# Editing an antibody Fv against a Prunus RGA2-like protein

An exposed phenylalanine, next to last in the chain, marked one end of the site on the target, the disease resistance protein RGA2-like from Prunus (possibly a single domain of it). Beside it lay strands bearing both basic and hydrophobic side chains. The binder was an antibody Fv, numbered sequentially along its heavy and light chains.

Target sequence: MVALPEWFQGAANTLQLLFIARCENLEALPEWLRSFISLTKLIIRGCQKLSSLPEGMRSLTSLRDLRIENCLGLERRCQRDIGEDWPKISHVPHVSFHLFD

Starting Fv: VH: EVQLQQSGAELVRPGALVKLSCKASGFTFSDSYMHWVKQRPEQGLELIGWISVRRGKTIYDPKFQDKASITADTSSNTAYLQLSSLTSEDTAVYYCAREGISGPGYWGQGTTLTVSS VL: DIKMTQSPSSMSASLGESVTITCKASRDIHDYLSWYQQKPWKSPKTLIYYAEILDDGVPSRFSGSGSGQDYSLTISSLESDDTATYYCLQDDDRPFTFGSGTKLELK

Backbone model:
Amino acid sequence: MVALPEWFQGAANTLQLLFIARCENLEALPEWLRSFISLTKLIIRGCQKLSSLPEGMRSLTSLRDLRIENCLGLERRCQRDIGEDWPKISHVPHVSFHLFD
Amino acid sequence: EVQLQQSGAELVRPGALVKLSCKASGFTFSDSYMHWVKQRPEQGLELIGWISVRRGKTIYDPKFQDKASITADTSSNTAYLQLSSLTSEDTAVYYCAREGISGPGYWGQGTTLTVSS
Amino acid sequence: DIKMTQSPSSMSASLGESVTITCKASRDIHDYLSWYQQKPWKSPKTLIYYAEILDDGVPSRFSGSGSGQDYSLTISSLESDDTATYYCLQDDDRPFTFGSGTKLELK
């Protein structure tokens, strides 16, 4: 899977948990992720080709828990306080990473 | 189909060093995270650590930091666990596993290590 | 280190019964809890991850629940094939730690 299926958009108003795992060919999360206004938890695991987070992450103001694990492409970009993508997720109260360095 | 074939049983003397192997097939080994898990009959499962095969970088449980060395060879699709200064406490079954969705997910058959004088 | 207190250590149950196994974490692990099944002479197999999500191919008679520090695995309609040792694993923070296991026997 290179991109998330568009039918996910139909769940945008109600979905509270999104678990994206072992999508080895997934290169980007879509900007329409911003419409998931009820989302409280987002877990991304083993998505090796993801290289950045979409700007739409800033709009996920209900998001309380973000976990990024085993995602080699995101490692530097999401470093707390200094990563290029950190400003997109700095509003999330609980952000955890199990990345190598 | 993910397959992990581990090396055969080992009988070794205290103080020795042993290197256990885990040959992988059915997935892109270089993009994987390979785990090693120890199981003693009375103690259940203990995670030793894991390696990012692409980066060659390892994370160890602190109790194994001075006991274990995890490496990988992408040319042979093989992960290794080296155990040093063996004692009777190292007698166990050792599993390799590729990451699942959460934690170790695809397990080898296990290698029995017996440390005996 | 996060300590996982698993109970009971062993149990017996009859075919068709329902059983519940528990794991208590020494602190909030934010639902990052997996359940494994290890049948005699076999490697462990994932049953449940993220506290309640069944892994592929796992029958729906297995279910996980819980939050915070307290988690449970329930096996309904027990079958003889369910004879195994069950382990929880927390993967909220390093080092990742297993519970001590629950040996389930069918009488």

All structures and effects described here came from computation, and none was checked by experiment. In the starting model, heavy CDR-H1 and CDR-H2 gathered around target F100, while the light chain lay across target F19, K41, I43 and R67. Each step was compared with the template, meaning the best design up to that point.

## 1. Light D92N and D93E

Light D92N and D93E, made together in CDR-L3, were predicted to bind worse. D92 had formed a salt bridge with target R67 and backbone hydrogen bonds to R67 and H98, whereas D93 had no stable contact. The variant could not be placed reliably on the target. Asparagine lacks the charge for the salt bridge, a plausible cost, but the two edits could not be separated.

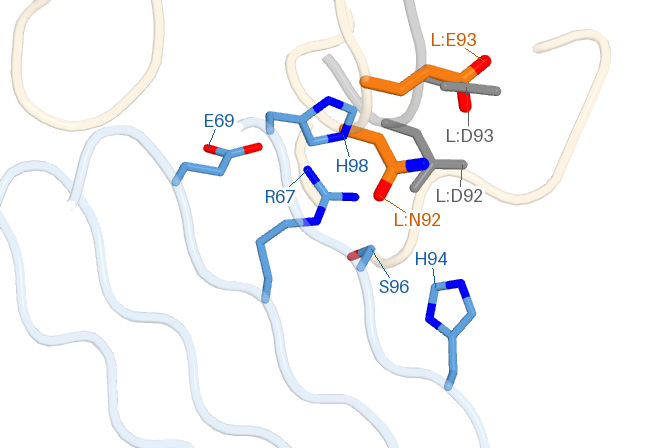
Light D92N and D93E laid onto the earlier pose near target R67, H94 and H98, with old side chains gray, new ones orange and target residues blue. Only one of the repeated predictions is pictured each time, with dashes for its possible hydrogen bonds; the text counts only contacts that most of the models share.

## 2. Light Y32D and R94K

Combining light Y32D with R94K was expected to reduce affinity sharply. Y32 in CDR-L1 had packed against target I43 and R67, and R94 in CDR-L3 had hydrogen-bonded to the backbone of target L99. No dependable pose emerged. Aspartate offers little packing surface and lysine has fewer hydrogen-bond donors than arginine, so either edit may have contributed.

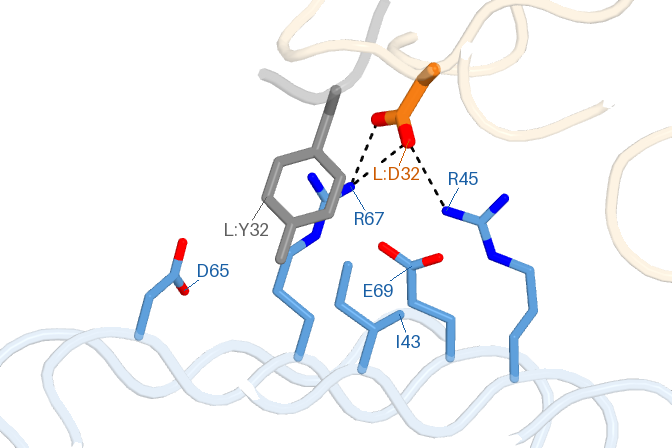
Light Y32D with target I43, D65 and R67.

## 3. Light D93T

Light D93T alone was computed to be unfavorable. The aspartate had held no steady contact with the target, yet the threonine variant had no well-defined binding mode. The contacts did not explain this result.

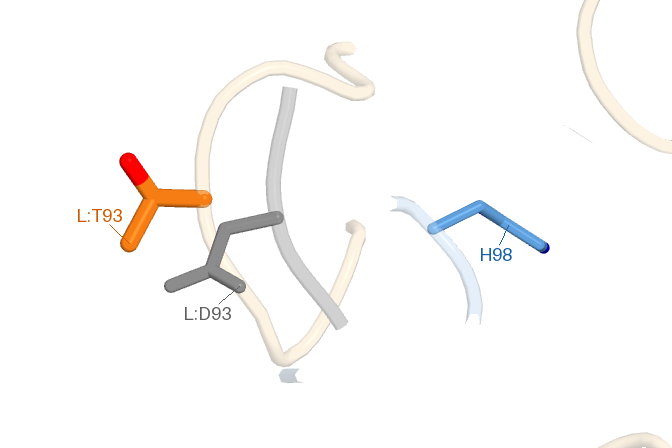
Light D93T with target H98.

## 4. Light D92Y

With light D92Y, the modelled interaction became much weaker. A bulky, neutral ring replaced the carboxylate that had paired with target R67, and the placement of the Fv became uncertain. As in step 1, this suggested that R67 was best met by a compact acidic partner.

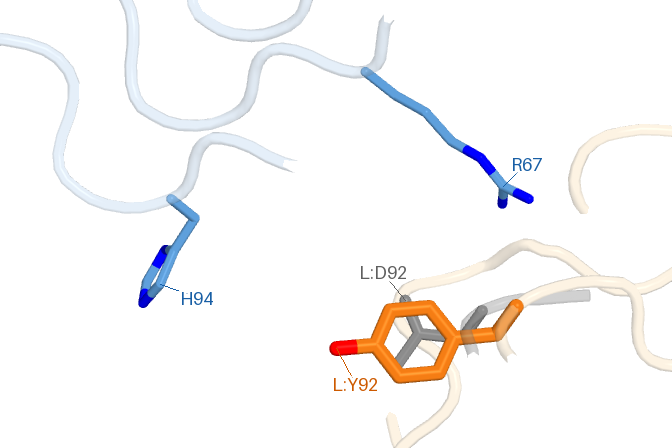
Light D92Y with target R67 and H94.

## 5. Light Y50Q

Light Y50Q, in CDR-L2, was predicted to bind better. The tyrosine had packed against target L17, F19, K41 and I43 and hydrogen-bonded to K41. Glutamine retained the hydrogen bond and the F19 contact, and the pose shifted. Light Y32 gained packing against target K41 and D65, while light D31 lost its salt bridge to K41. The slimmer, flexible side chain may have let the light chain settle more favorably. This variant became the template.

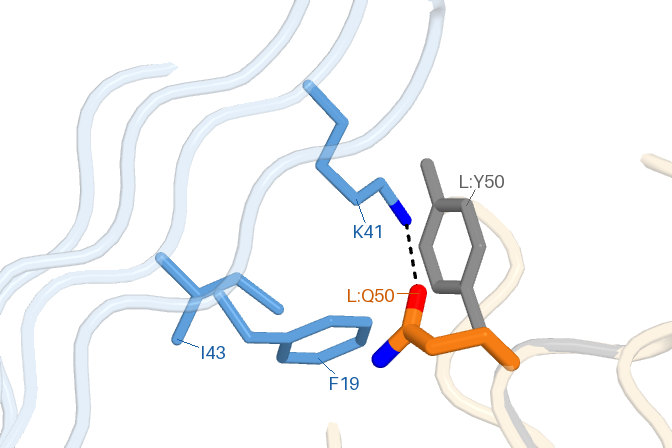
Light Y50Q with target F19, K41 and I43, the old binder laid onto the new pose.

## 6. Heavy R98N

Heavy R98N, at the base of CDR-H3, left predicted affinity essentially unchanged. The arginine had sat near target R22, a residue of the same charge, and asparagine made no persistent contact. Removing this apparent repulsion brought no evident benefit, and the edit was not kept.

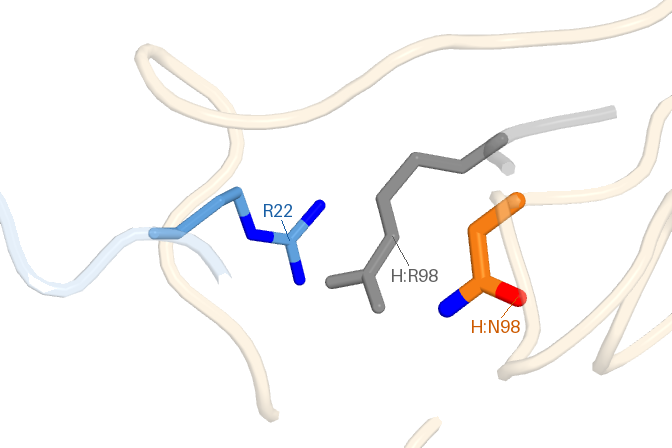
Heavy R98N with target R22.

## 7. Light D31T

The CDR-L1 edit light D31T was expected to hurt. In the template, D31 only grazed target K41, whereas threonine hydrogen-bonded to it. Elsewhere, heavy E99 exchanged its salt bridge with target R22 for a backbone hydrogen bond. The loss of that ion pair, and of a negative charge near a basic surface, may have outweighed the new bond.

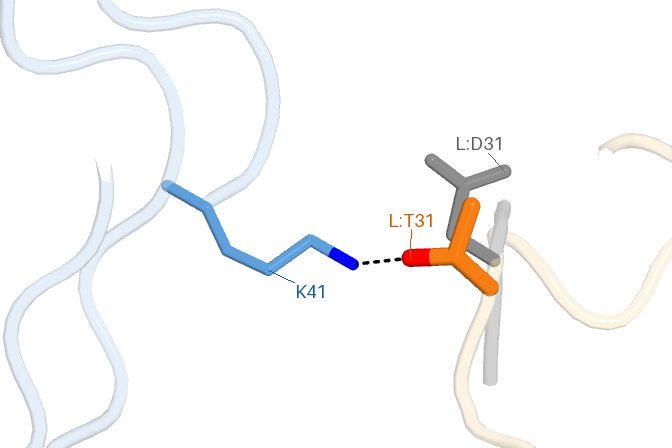
Light D31T with target K41.

## 8. Light Y32N

Light Y32N was computed to be strongly unfavorable. The tyrosine had packed against target K41, I43, D65 and R67 and hydrogen-bonded to D65. Asparagine instead made hydrogen bonds to K41 and R67. Light D91 gained a salt bridge to R67, but light D92 lost its hold on that residue, and light Q50 no longer packed against target F19. Small polar contacts apparently could not replace a ring that spanned the strands and supported its neighbors.

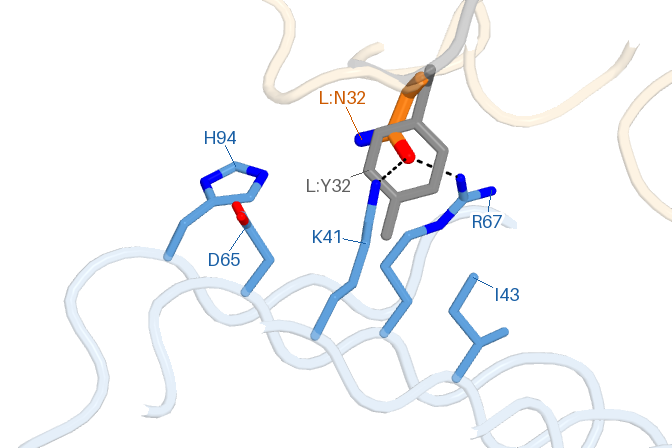
Light Y32N with target K41, I43, D65 and R67.

## 9. Heavy I101Y and light D91L

The modelled interaction weakened when heavy I101Y was paired with light D91L. In CDR-H3, tyrosine preserved the backbone hydrogen bond to target R45 but lost the isoleucine's packing against target F19. In CDR-L3, leucine preserved the backbone hydrogen bond to target R67. Heavy E99 gained a salt bridge to R45. The lost F19 contact was a possible cause, although neither edit was isolated here.

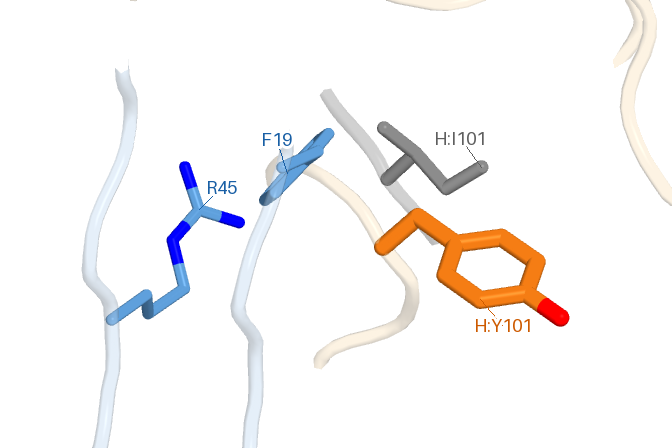
Heavy I101Y with target F19 and R45.

## 10. Heavy I101Y and light H30Y

Heavy I101Y with light H30Y was predicted to bind about as well as the template. Heavy Y101 brushed target F19 and R45 only lightly. In CDR-L1, light Y30 reproduced the histidine's backbone hydrogen bond to target K41 and its packing against target H94. Packing was lost between heavy I59 and target F100, and between light Q50 and F19, without an evident net cost. The template was retained.

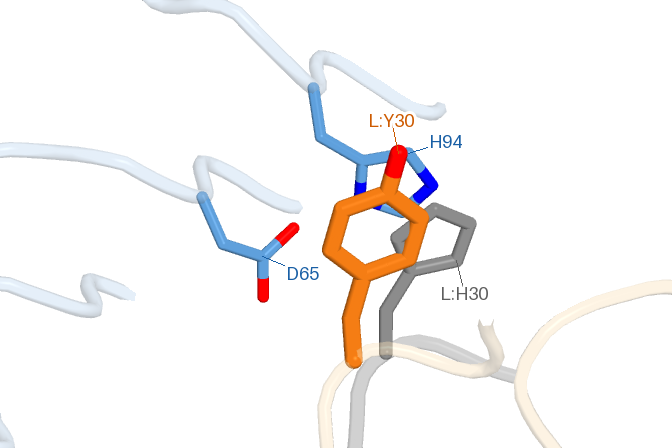
Light H30Y with target D65 and H94.

## 11. Heavy P104I and light D91L

Heavy P104I together with light D91L was expected to enhance affinity greatly. Neither proline nor isoleucine at this CDR-H3 position made steady contact with the target, and light L91 gave up the backbone hydrogen bond to target R67, remaining only marginally in touch. The pose shifted, however. Heavy Y33 left target N70 to pack against and hydrogen-bond with target D101, and heavy S52 also bonded to D101. Heavy I59 lost its packing against target F100.

The gain therefore seemed indirect, perhaps arising from a change in how the CDR3 loops sat. D91L had also been present in the unfavorable step 9, and P104I was not tried alone, so neither could be credited individually. Both were carried into the new template.

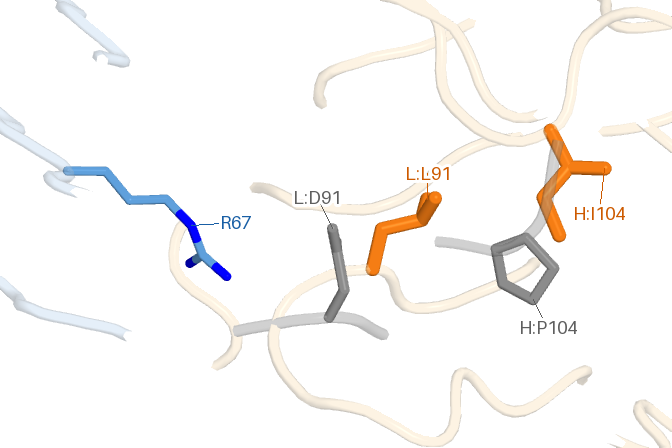
Light D91L and heavy P104I with target R67.

## 12. Heavy I101Y

On the new template, heavy I101Y alone was predicted to bind far worse. The isoleucine had packed against target F19, and the tyrosine variant found no reliable pose. The contacts left the cause unresolved.

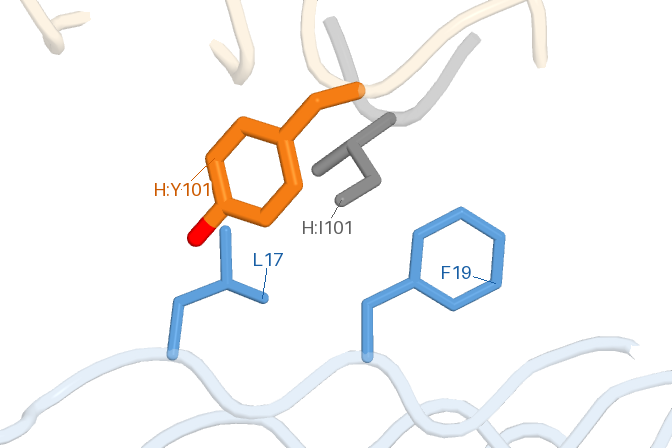
Heavy I101Y laid onto the earlier pose, with target L17 and F19.

## 13. Heavy I101Y and light E52N

Heavy I101Y accompanied by light E52N was computed to be roughly neutral. This time the tyrosine packed against target F19, as isoleucine had. Light position 52, in CDR-L2, stayed out of steady contact before and after, so the contacts did not account for the contrast with step 12. Tyrosine could evidently fit in some contexts, but neither edit was adopted.

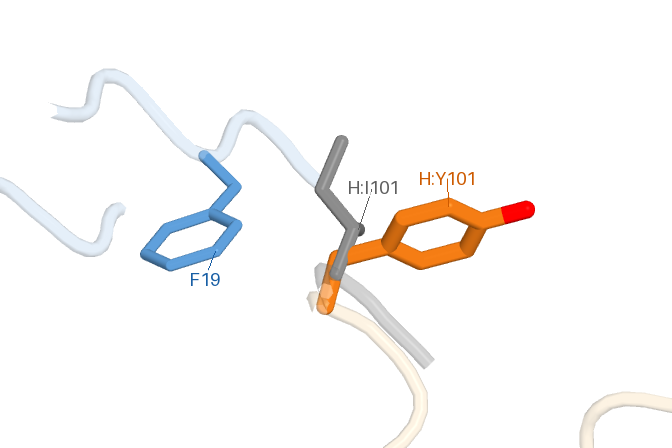
Heavy I101Y with target F19.

## 14. Heavy I101Y and light H30Y

Repeated on this template, heavy I101Y with light H30Y was expected to hurt severely. Heavy I101 had rested against target F19. Light H30 had a backbone hydrogen bond to target K41 and packed against target H94, to which it now also hydrogen-bonded. The variant's position could not be established. A pair tolerated in step 10 thus appeared less suited to the shifted pose.

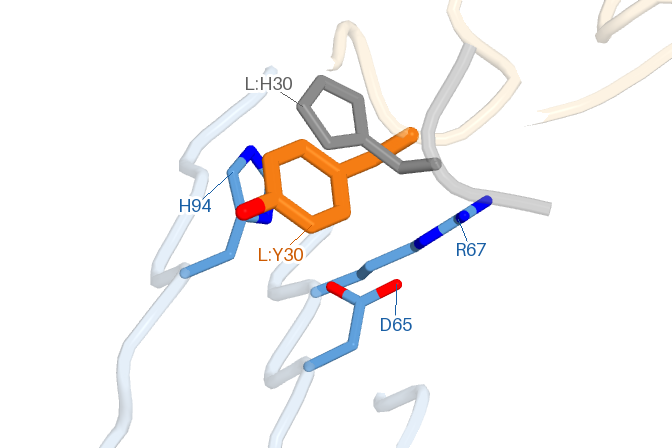
Light H30Y with target D65, R67 and H94.

## 15. Heavy S52T

Heavy S52T, in CDR-H2, was expected to reduce affinity. Threonine maintained the hydrogen bond to target D101, but heavy Y33 lost its contacts with D101 and bonded to target N70 again. Light H30 lost its hydrogen bond to target H94, while light Y32 gained one to target R67. The added methyl group may have crowded the arrangement around D101, partly undoing the changes of step 11.

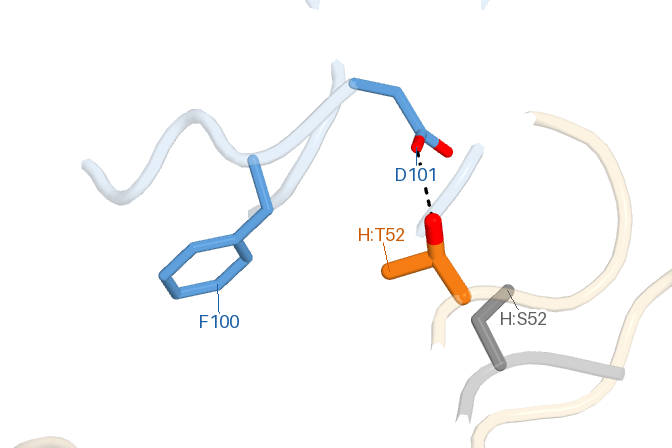
Heavy S52T with target F100 and D101.

## 16. Light H30Y

Light H30Y by itself made the modelled interaction much weaker. The histidine had engaged target K41 and H94, and the variant yielded no trustworthy pose. Because tyrosine had been tolerated in step 10, when H30 lacked the hydrogen bond to H94, the smaller imidazole may have mattered specifically in the later geometry.

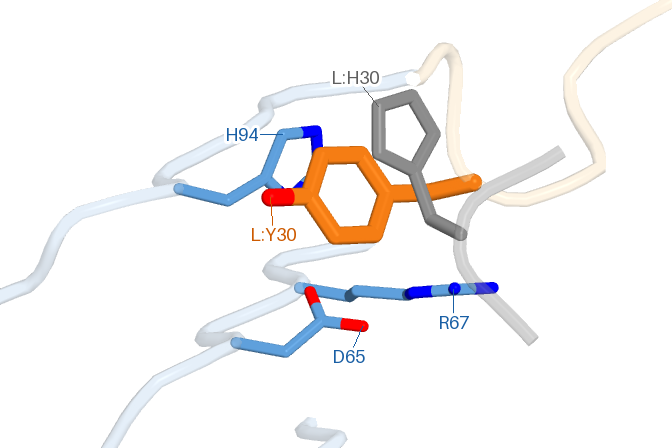
Light H30Y with target D65, R67 and H94.

## 17. Light Y32N and D92Y

Light Y32N combined with D92Y was predicted to bind far worse. The edits removed both the ring that covered target K41, I43 and R67 and the carboxylate paired with R67, and the Fv had no clear placement. Each had already been strongly unfavorable alone on an earlier template.

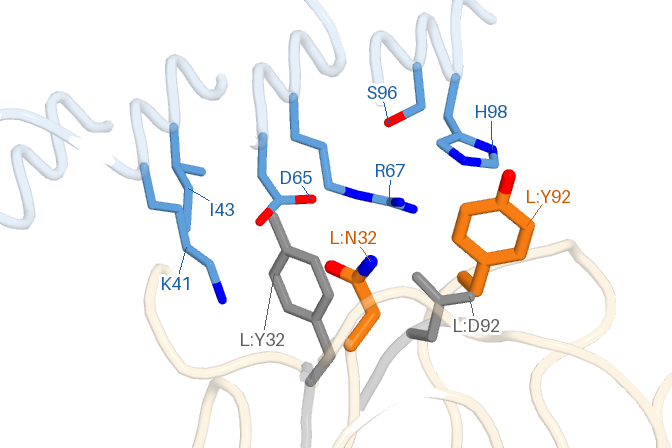
Light Y32N and D92Y with target K41, I43, D65 and R67.

## The best design and what the target favored

The best design came from step 11 and carried light Y50Q, light D91L and heavy P104I. It was predicted to bind far better than the starting Fv, with a confidently modelled interface.

Final Fv: VH: EVQLQQSGAELVRPGALVKLSCKASGFTFSDSYMHWVKQRPEQGLELIGWISVRRGKTIYDPKFQDKASITADTSSNTAYLQLSSLTSEDTAVYYCAREGISGIGYWGQGTTLTVSS VL: DIKMTQSPSSMSASLGESVTITCKASRDIHDYLSWYQQKPWKSPKTLIYQAEILDDGVPSRFSGSGSGQDYSLTISSLESDDTATYYCLQLDDRPFTFGSGTKLELK

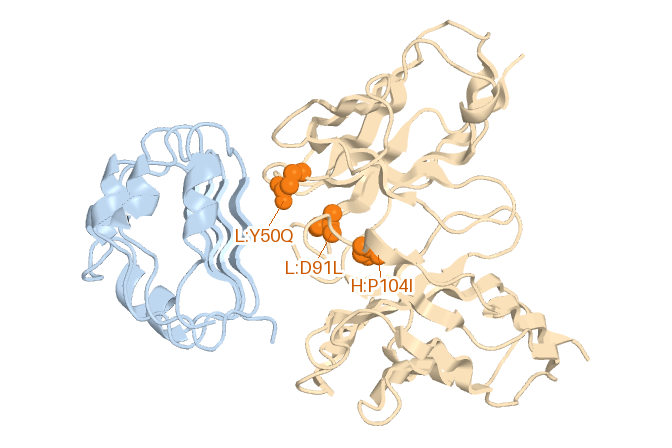
The final complex, with the target pale blue, the binder pale orange and side chains that differ from the start as orange spheres.

On the strands, the predictions favored an aromatic ring at light 32, lying over target K41, I43 and R67 and bonding to D65, and an aspartate at light 92 to pair with R67. They preferred glutamine to tyrosine at light 50, beside K41. In the final pose, histidine suited light 30 against target H94, and isoleucine at heavy 101 was the more dependable partner for target F19.

At the target's C-terminus, F100 was enclosed by heavy Y33, W50 and K57 and light R94, although those contacts went largely unprobed. Target D101 was held by heavy Y33, R55 and a small hydroxyl at heavy 52, where serine was favored over threonine. Heavy E99 and R54 supplied opposite charges for target R45 and E24. Heavy I104 and light L91 were favored as a pair despite little direct contact.

The predictions argued against shrinking light Y32, removing the acid at light 31, 92 or 93, and adding bulk at light 30 or heavy 52 and 101 in the final pose.